Researcher: The target is a DUF5655 domain-containing protein from Mucilaginibacter: MLAFDKILAEVADWEKVLVGVTPNCIVFTRRVGFLIIRPMKKWLDIKFYSAGPHPEKPVIKSKAVGNKFENHIRVDTADDIRPGLFVYIRQSYELMRRKRSNSDIVHLNEAERSGEDQSS

The starting minibinder is: ESIYVVKDKKRNILYLVSDKGEIVSRIKAGKNQKNFKVTSNPHVAKAARKAGVPVLTKEELSKLFESMQ

Here is the predicted structure of the unmutated complex.
Amino acid sequence: MLAFDKILAEVADWEKVLVGVTPNCIVFTRRVGFLIIRPMKKWLDIKFYSAGPHPEKPVIKSKAVGNKFENHIRVDTADDIRPGLFVYIRQSYELMRRKRSNSDIVHLNEAERSGEDQSS
Amino acid sequence: ESIYVVKDKKRNILYLVSDKGEIVSRIKAGKNQKNFKVTSNPHVAKAARKAGVPVLTKEELSKLFESMQ
């Protein structure tokens, strides 16, 4: 829980951010979701977006979705929450607020079905 | 602090329940998310409620997140 609380403390106060709740995840939202956090049994599965591929650590998977990339991070402890992570999250926030497309709107419900469940 | 969570796993529905046992929200997977303004500032909370946006404290959201595990 400490890891989630660190993210919440930083991101919830960003301009016009709302926190979306689904049965399986938390979605930080400005216009559309830009940061999706799924609680796993002993870690957090975190998803954010970028305009280009993001192969650098700590990203463990980067998947093309429409004209953007969906990036995945596993966070086990609060020590994994480093300043560089918030830079990536901020970039996702700016990317996902700037324009509308169907690919930008998809995230909440498909995150629950499109492979966020139980992959470790 | 007065909101807790019950999940119906068969239907994949999340119920937000008051400390008096009343269901205050139903969130169904596969549709839309339920959005909250998360704040401890009473002026921000009042403004959010006036705009039709429900409010949680950071503590309430943290408890909700814990119950999702």

What does the site look like?

Modeller: A binder loop runs along the target strand from L18 to V21, making backbone hydrogen bonds. The binder's second helix lies against target F4, L8, I26, I37, P39 and L44, with target D5 and D13 nearby. Every structure and binding change here is computed, and none is measured.

Researcher: Each step builds on the parent, the best design so far. Binder N12 rests on target P23, and E66 on target M1. What do N12D and E66A do to binding?

Modeller: Nothing notable; predicted binding holds steady, and the parent stays. D12 only grazes target P23 and N24, and A66 has no lasting contact, so both original contacts seem dispensable.

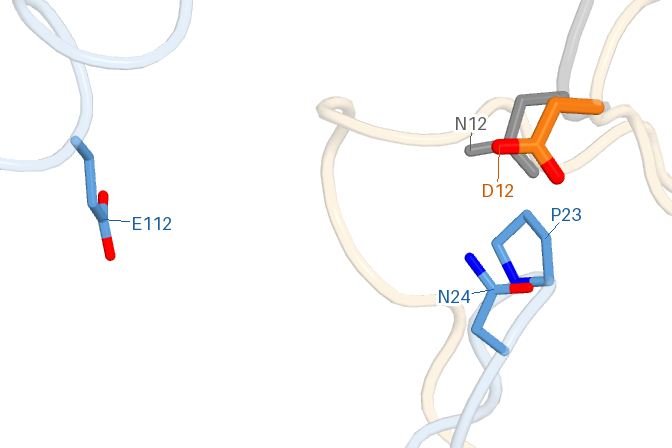
N12D near target P23 and N24, with the old side chain gray, the new one orange and target residues blue. In every panel, a dashed line is a polar contact in that particular model; the text counts only contacts that most of the models share.

Researcher: Binder K7 hydrogen-bonds to the backbone of target P23. F36 pairs its backbone with target V19 and packs against V21. Are K7Y and F36D bad news?

Modeller: Yes, predicted binding suffers badly, and no reliable pose emerges. Putting a charged aspartate against a hydrophobic valine is probably costly, though K7Y may contribute.

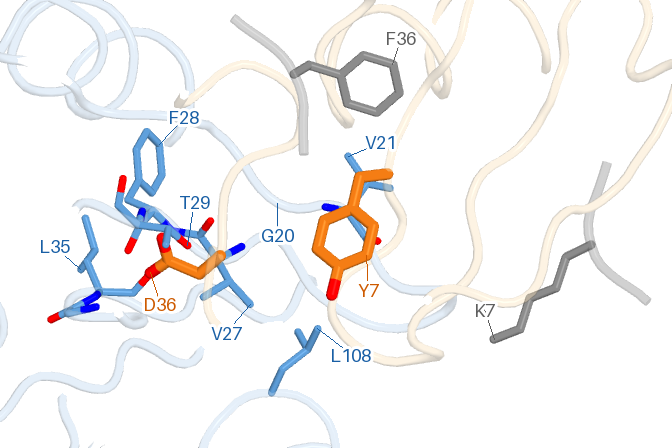
F36D and K7Y overlaid on the parent's pose, with target G20, V21, V27 and T29.

Researcher: Binder L64 touches target V21, and E66 touches target M1. Will the target be bound less tightly after L64A and E66R?

Modeller: No, about equally tightly in the prediction, so the parent stands. A64 loses contact, R66 lies against target L2, and binder Q33 drops its hydrogen bond to target T29. Both substituted positions look tolerant.

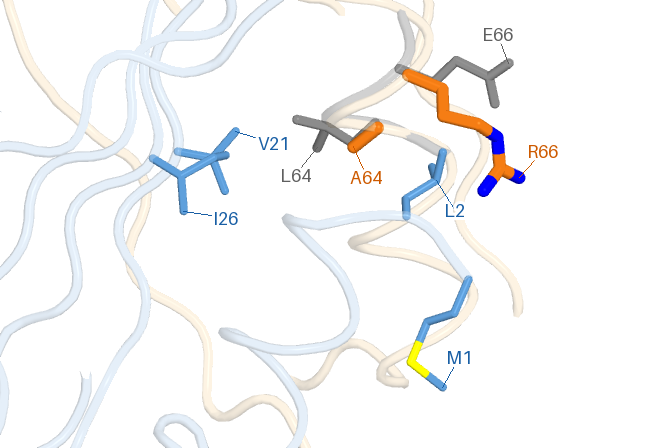
E66R and L64A with target M1, L2, V21 and I26.

Researcher: Binder K58 lies on target L8 and forms a salt bridge with D13, while M68 covers target N24, C25 and I26. What is your verdict on K58D and M68Q?

Modeller: A large predicted hindrance, leaving the binder without a dependable placement. Aspartate would repel target D13, and glutamine is more polar than the methionine it replaces. Either could be responsible.

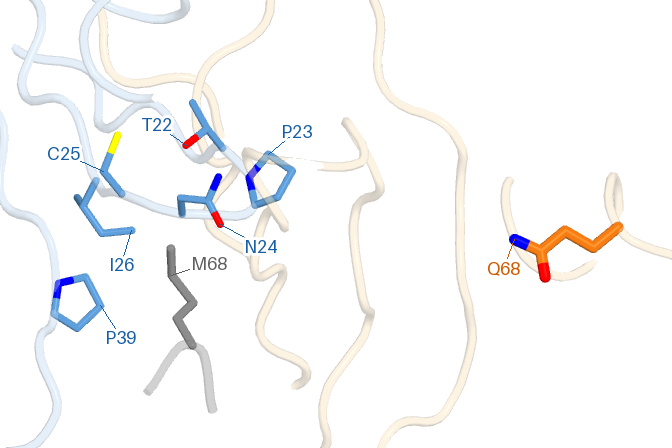
M68Q overlaid on the parent's pose, with target N24, C25 and I26.

Researcher: Binder L14 sits on target P23, and F36 on target V19 and V21. What do L14I and F36L do?

Modeller: They sharply weaken predicted binding, and the pose moves. I14 has no steady contact. L36 keeps the backbone bond to target V19 but leaves V21, and the hydrogen bonds from binder K7 and Q33 disappear. Leucine may not fill the ring's space.

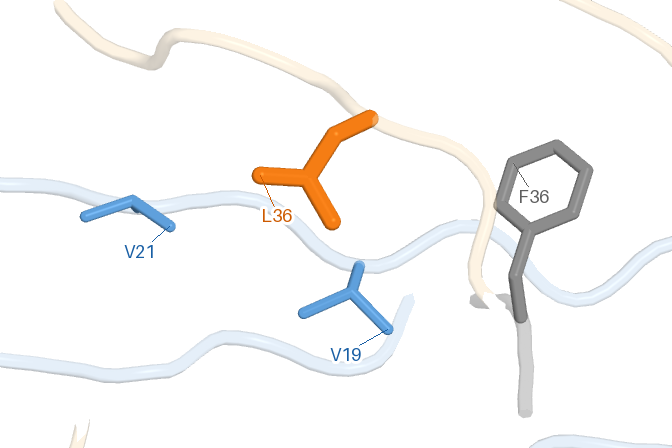
F36L with target V19 and V21, the old binder overlaid on the new pose.

Researcher: Binder F65 contacts target M1, F4, I26, I37, P39 and L44. Q69 touches target P39 and hydrogen-bonds to the M40 backbone. Are F65H and Q69K bad news?

Modeller: Yes, the predicted loss is large, with no trustworthy pose. Histidine is smaller and more polar than phenylalanine, which probably suits that hydrophobic pocket poorly, although the lysine's share is unknown.

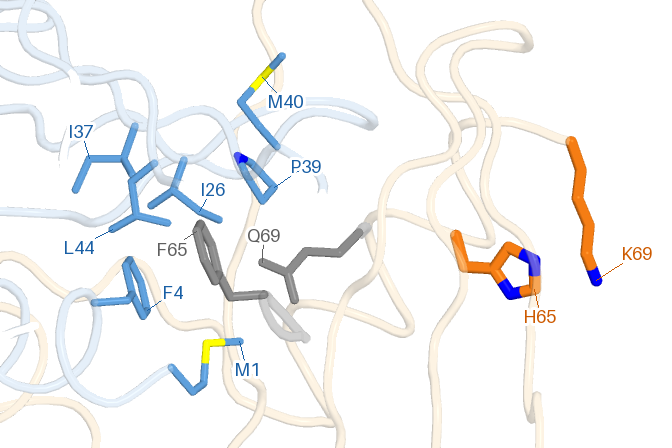
F65H and Q69K overlaid on the parent's pose, with target F4, I26, I37, P39, M40 and L44.

Researcher: Binder F36 lies against target V21, and M68 against target N24 to I26. Will binding be less tight after F36L and M68L?

Modeller: Yes, far less tight by prediction, and the model cannot settle on a pose. Both substitutions stay hydrophobic, so shape likely matters. F36L now appears in two heavy losses, though never alone.

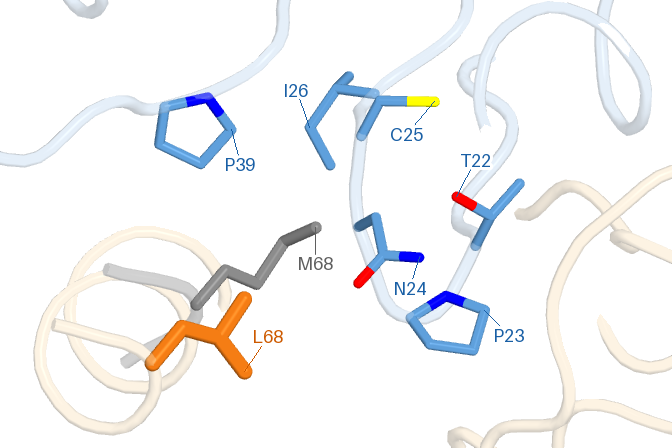
M68L overlaid on the parent's pose, with target N24, C25 and I26.

Researcher: Binder N32 has no regular contact. Q33 packs against target G20 and V27 and hydrogen-bonds to T29. Do N32Y and Q33E help, hinder, or neither?

Modeller: They hinder predicted binding. Y32 finds no partner, and E33 merely brushes target V21. Binder K7, K34 and K37 all lose hydrogen bonds to the target's backbone. A negative charge may sit poorly on this largely nonpolar stretch.

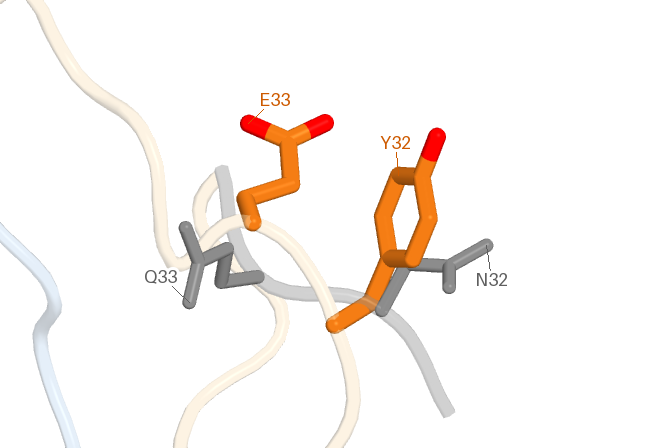
Q33E and N32Y, the old binder overlaid on the new pose.

Researcher: Binder L61 nestles against target F4, L8 and V19, and F65 fills the neighbouring pocket. What do L61Y and F65W do?

Modeller: They greatly weaken predicted binding, and no convincing pose remains. Both side chains grow, so the likely problem is crowding where the helix already fits closely.

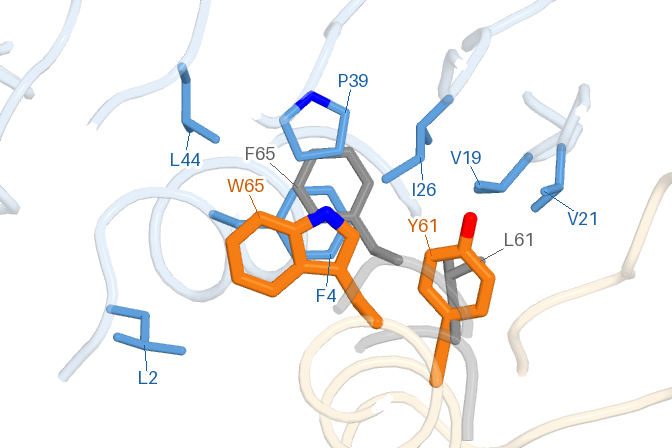
F65W and L61Y with target F4, V19, I26, P39 and L44.

Researcher: Binder Q33 hydrogen-bonds to target T29, and Q69 to the target's M40 backbone. Are Q33H and Q69I bad news?

Modeller: Yes, binding is predicted to suffer. H33 lies along target G20, V21 and T22, and I69 against target P39 and K41. Both hydrogen bonds go, and the new packing apparently fails to compensate.

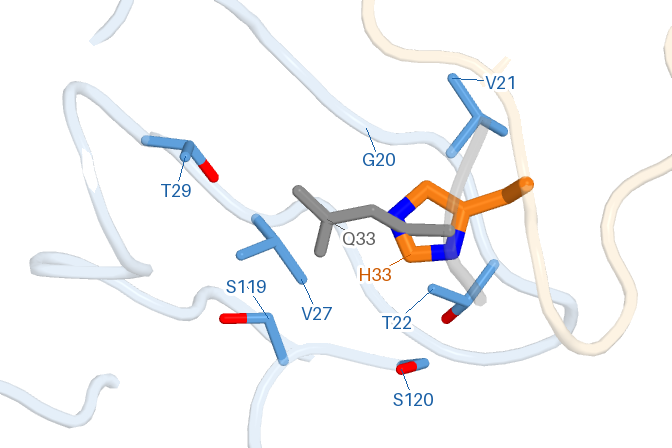
Q33H with target G20, V21, T22, V27 and T29.

Researcher: Binder Q33 reaches target G20, V27 and T29, and N35 rests on target L18. Will the hold be looser after Q33V and N35I?

Modeller: No, the predicted hold is much the same, and the parent stays. The pose shifts, with V33 on target T22 and I35 on L18. Binder S25 gains a hydrogen bond to target T29, while binder R26 meets target V32 but nears the like-charged R31. Binder K7, L14 and I27 lose contacts, so gains and losses may cancel.

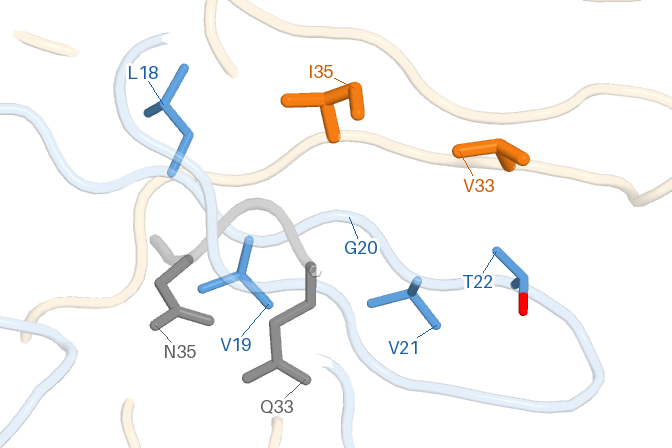
Q33V and N35I with target L18, G20 and T22, the old binder overlaid on the new pose.

Researcher: Binder V38 packs against target V19, and Q69 against target P39 and M40. What is the verdict on V38W and Q69V?

Modeller: A severe predicted hindrance, with no credible pose. Tryptophan probably cannot fit a space suited to valine, though V69 also gives up a side chain able to hydrogen-bond.

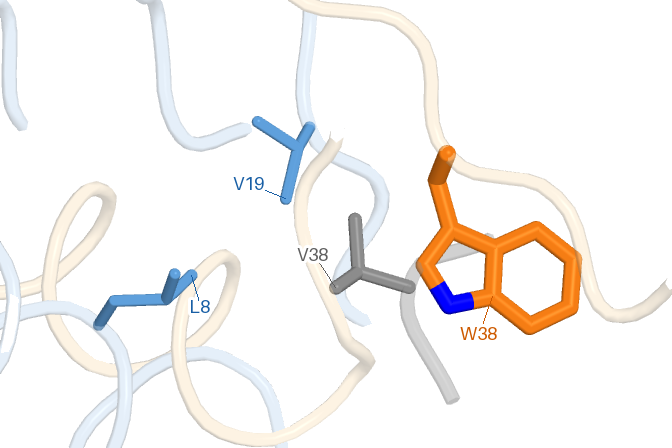
V38W overlaid on the parent's pose, with target L8 and V19.

Researcher: Binder Q33 still sits by target G20, V27 and T29, and N35 by target L18. What do Q33M and N35L do?

Modeller: Predicted binding hardly moves, so neither is kept. M33 covers target G20, T22 and V27, while L35 skims V19, G20 and T29. Nonpolar packing at 33 seems able to stand in for the hydrogen bond.

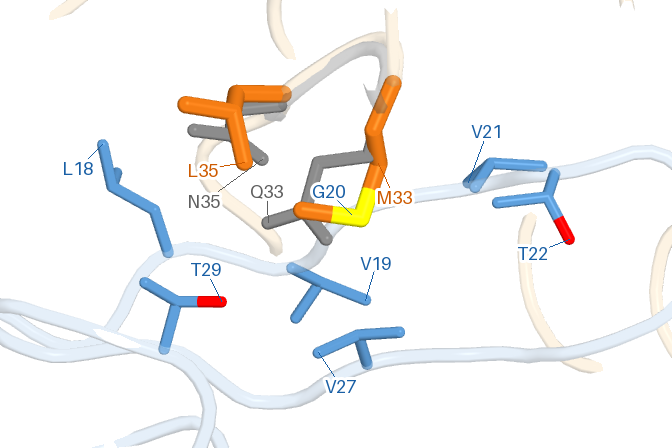
Q33M and N35L with target L18, G20, T22, V27 and T29.

Researcher: Binder L14 packs against target P23, which binder A29 only grazes. Are L14R and A29L bad news?

Modeller: No, good news: predicted binding rises, and this becomes the parent. L29 packs against target V21 and P23, while R14 makes no steady contact. Binder K7 loses its bond to target P23, and I27 leaves target V21. Leucine plausibly covers that hydrophobic patch better, but the pair is not separated.

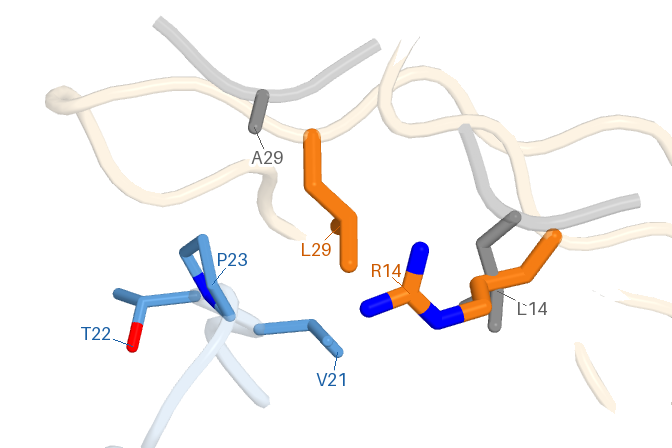
A29L and L14R with target V21, T22 and P23, the old binder overlaid on the new pose.

Researcher: In this parent, binder N12 brushes target P23, and M68 contacts target N24, C25, I26 and P39. Will binding be less tight after N12L and M68F?

Modeller: Yes, the model expects it to be less tight. L12 has no stable contact, yet F68 keeps methionine's partners and adds target P23, and binder Q33 gains target T22. The contacts do not explain the loss.

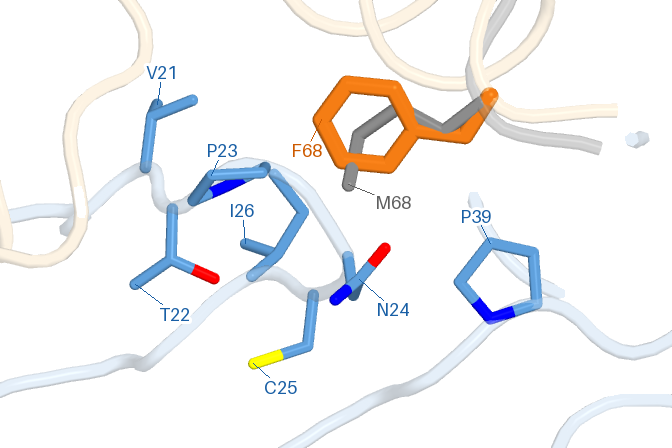
M68F with target P23, N24, C25, I26 and P39.

Researcher: Binder Q33 and Q69 retain their hydrogen bonds to target T29 and M40. Are Q33I and Q69S a help, a hindrance, or neither?

Modeller: A predicted help, and both join the parent. I33 packs against target G20 and T22, while S69 just skims P39 and M40. Binder K34 and K37 lose their bonds to the target's backbone, and L64 leaves target V21. Isoleucine may fit the strand well, but valine and methionine brought no gain in their pairings, so the cause is uncertain.

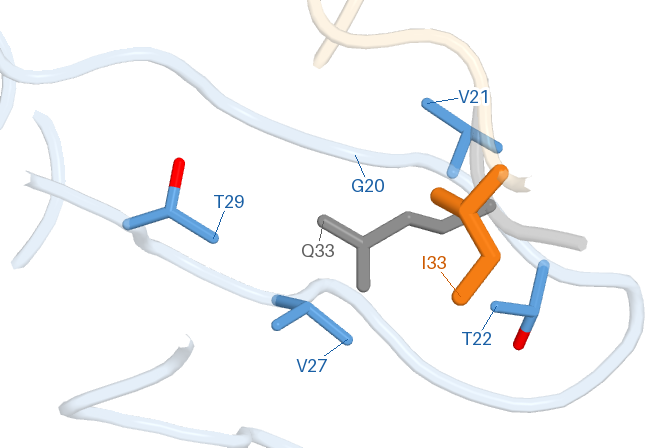
Q33I with target G20, V21, T22, V27 and T29.

Researcher: Binder F36 still engages target V19 and V21, and S69 lightly touches target P39 and M40. What do F36I and S69Q do?

Modeller: They weaken predicted binding. Q69 recovers its packing on target P39 and its bond to M40, and binder L61 and L64 gain target I26 and V21 respectively. I36 keeps the backbone bond but loses V21. The missing ring may outweigh those gains, though reversing Q69S could also cost something.

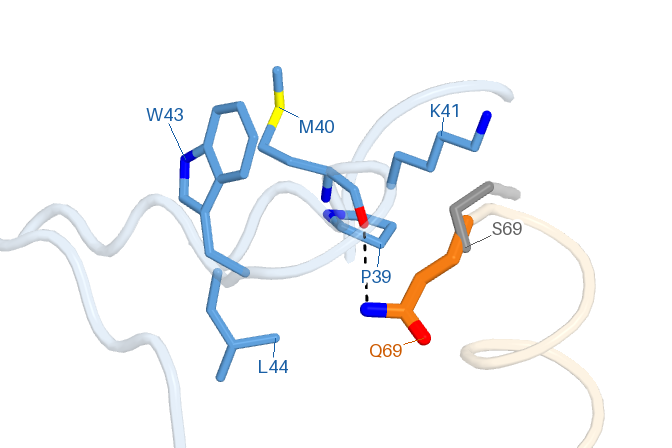
S69Q with target P39, M40 and K41.

Researcher: Binder K34 grazes target V19 to V21, where F36 is lodged. Are K34V and F36I bad news?

Modeller: Yes, predicted binding falls. V34 remains a glancing contact, and I36 again misses target V21. Binder K37 regains its bond to target V17 and L64 meets V21, but M68 leaves target N24. Every step replacing F36 loses ground, which suggests the ring matters, although it never changes alone.

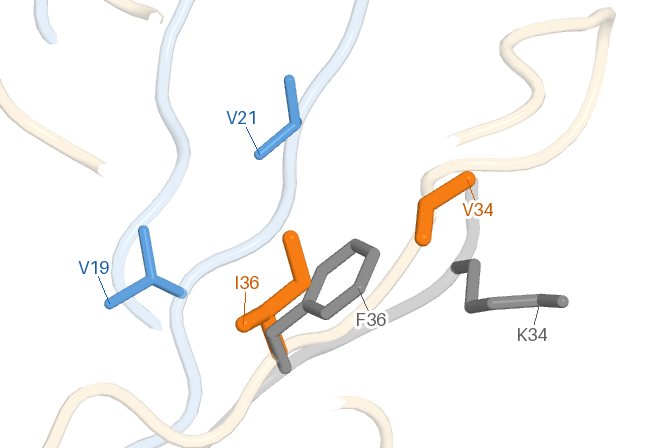
F36I and K34V with target V19 and V21.

Researcher: Which design comes out best overall?

Modeller: The one carrying L14R, A29L, Q33I and Q69S, predicted to bind far better than the start, with a confidently modelled interface: ESIYVVKDKKRNIRYLVSDKGEIVSRIKLGKNIKNFKVTSNPHVAKAARKAGVPVLTKEELSKLFESMS

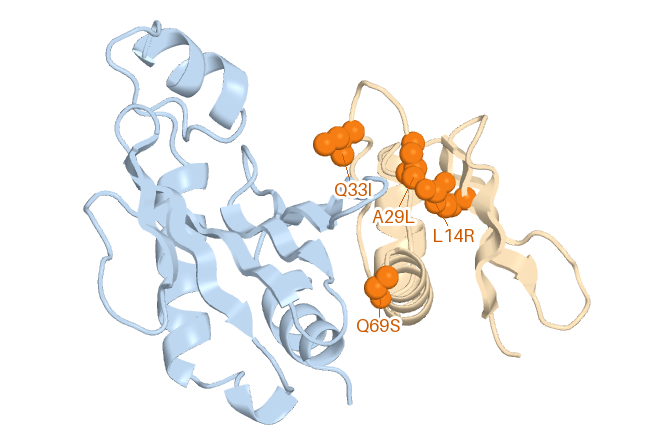
The final complex, with the target pale blue, the binder pale orange and side chains that differ from the start as orange spheres.

Researcher: What does this target want from a binder?

Modeller: The predictions favor a closely fitted hydrophobic surface. Along the target strand, that means binder F36 pairing with V19 and covering V21, a compact V38 on V19, L29 over V21 and P23, and I33 on G20 and T22. On the binder helix, they favor L61 against target F4, L8 and V19, F65 in the pocket around target I26, I37 and L44, and flexible M68 across target N24 to I26. Binder K58 and S62 supply polar partners for target D13 and D5.

Binder positions 35, 64 and 66 look forgiving, and a small serine serves at 69. Since substitutions come in pairs, individual blame remains an inference, but the predictions argue against acidic residues at 33, 36 or 58, bulkier ones at 38, 61 or 65, a polar ring at 65, and replacing F36 or M68 even with another hydrophobic residue.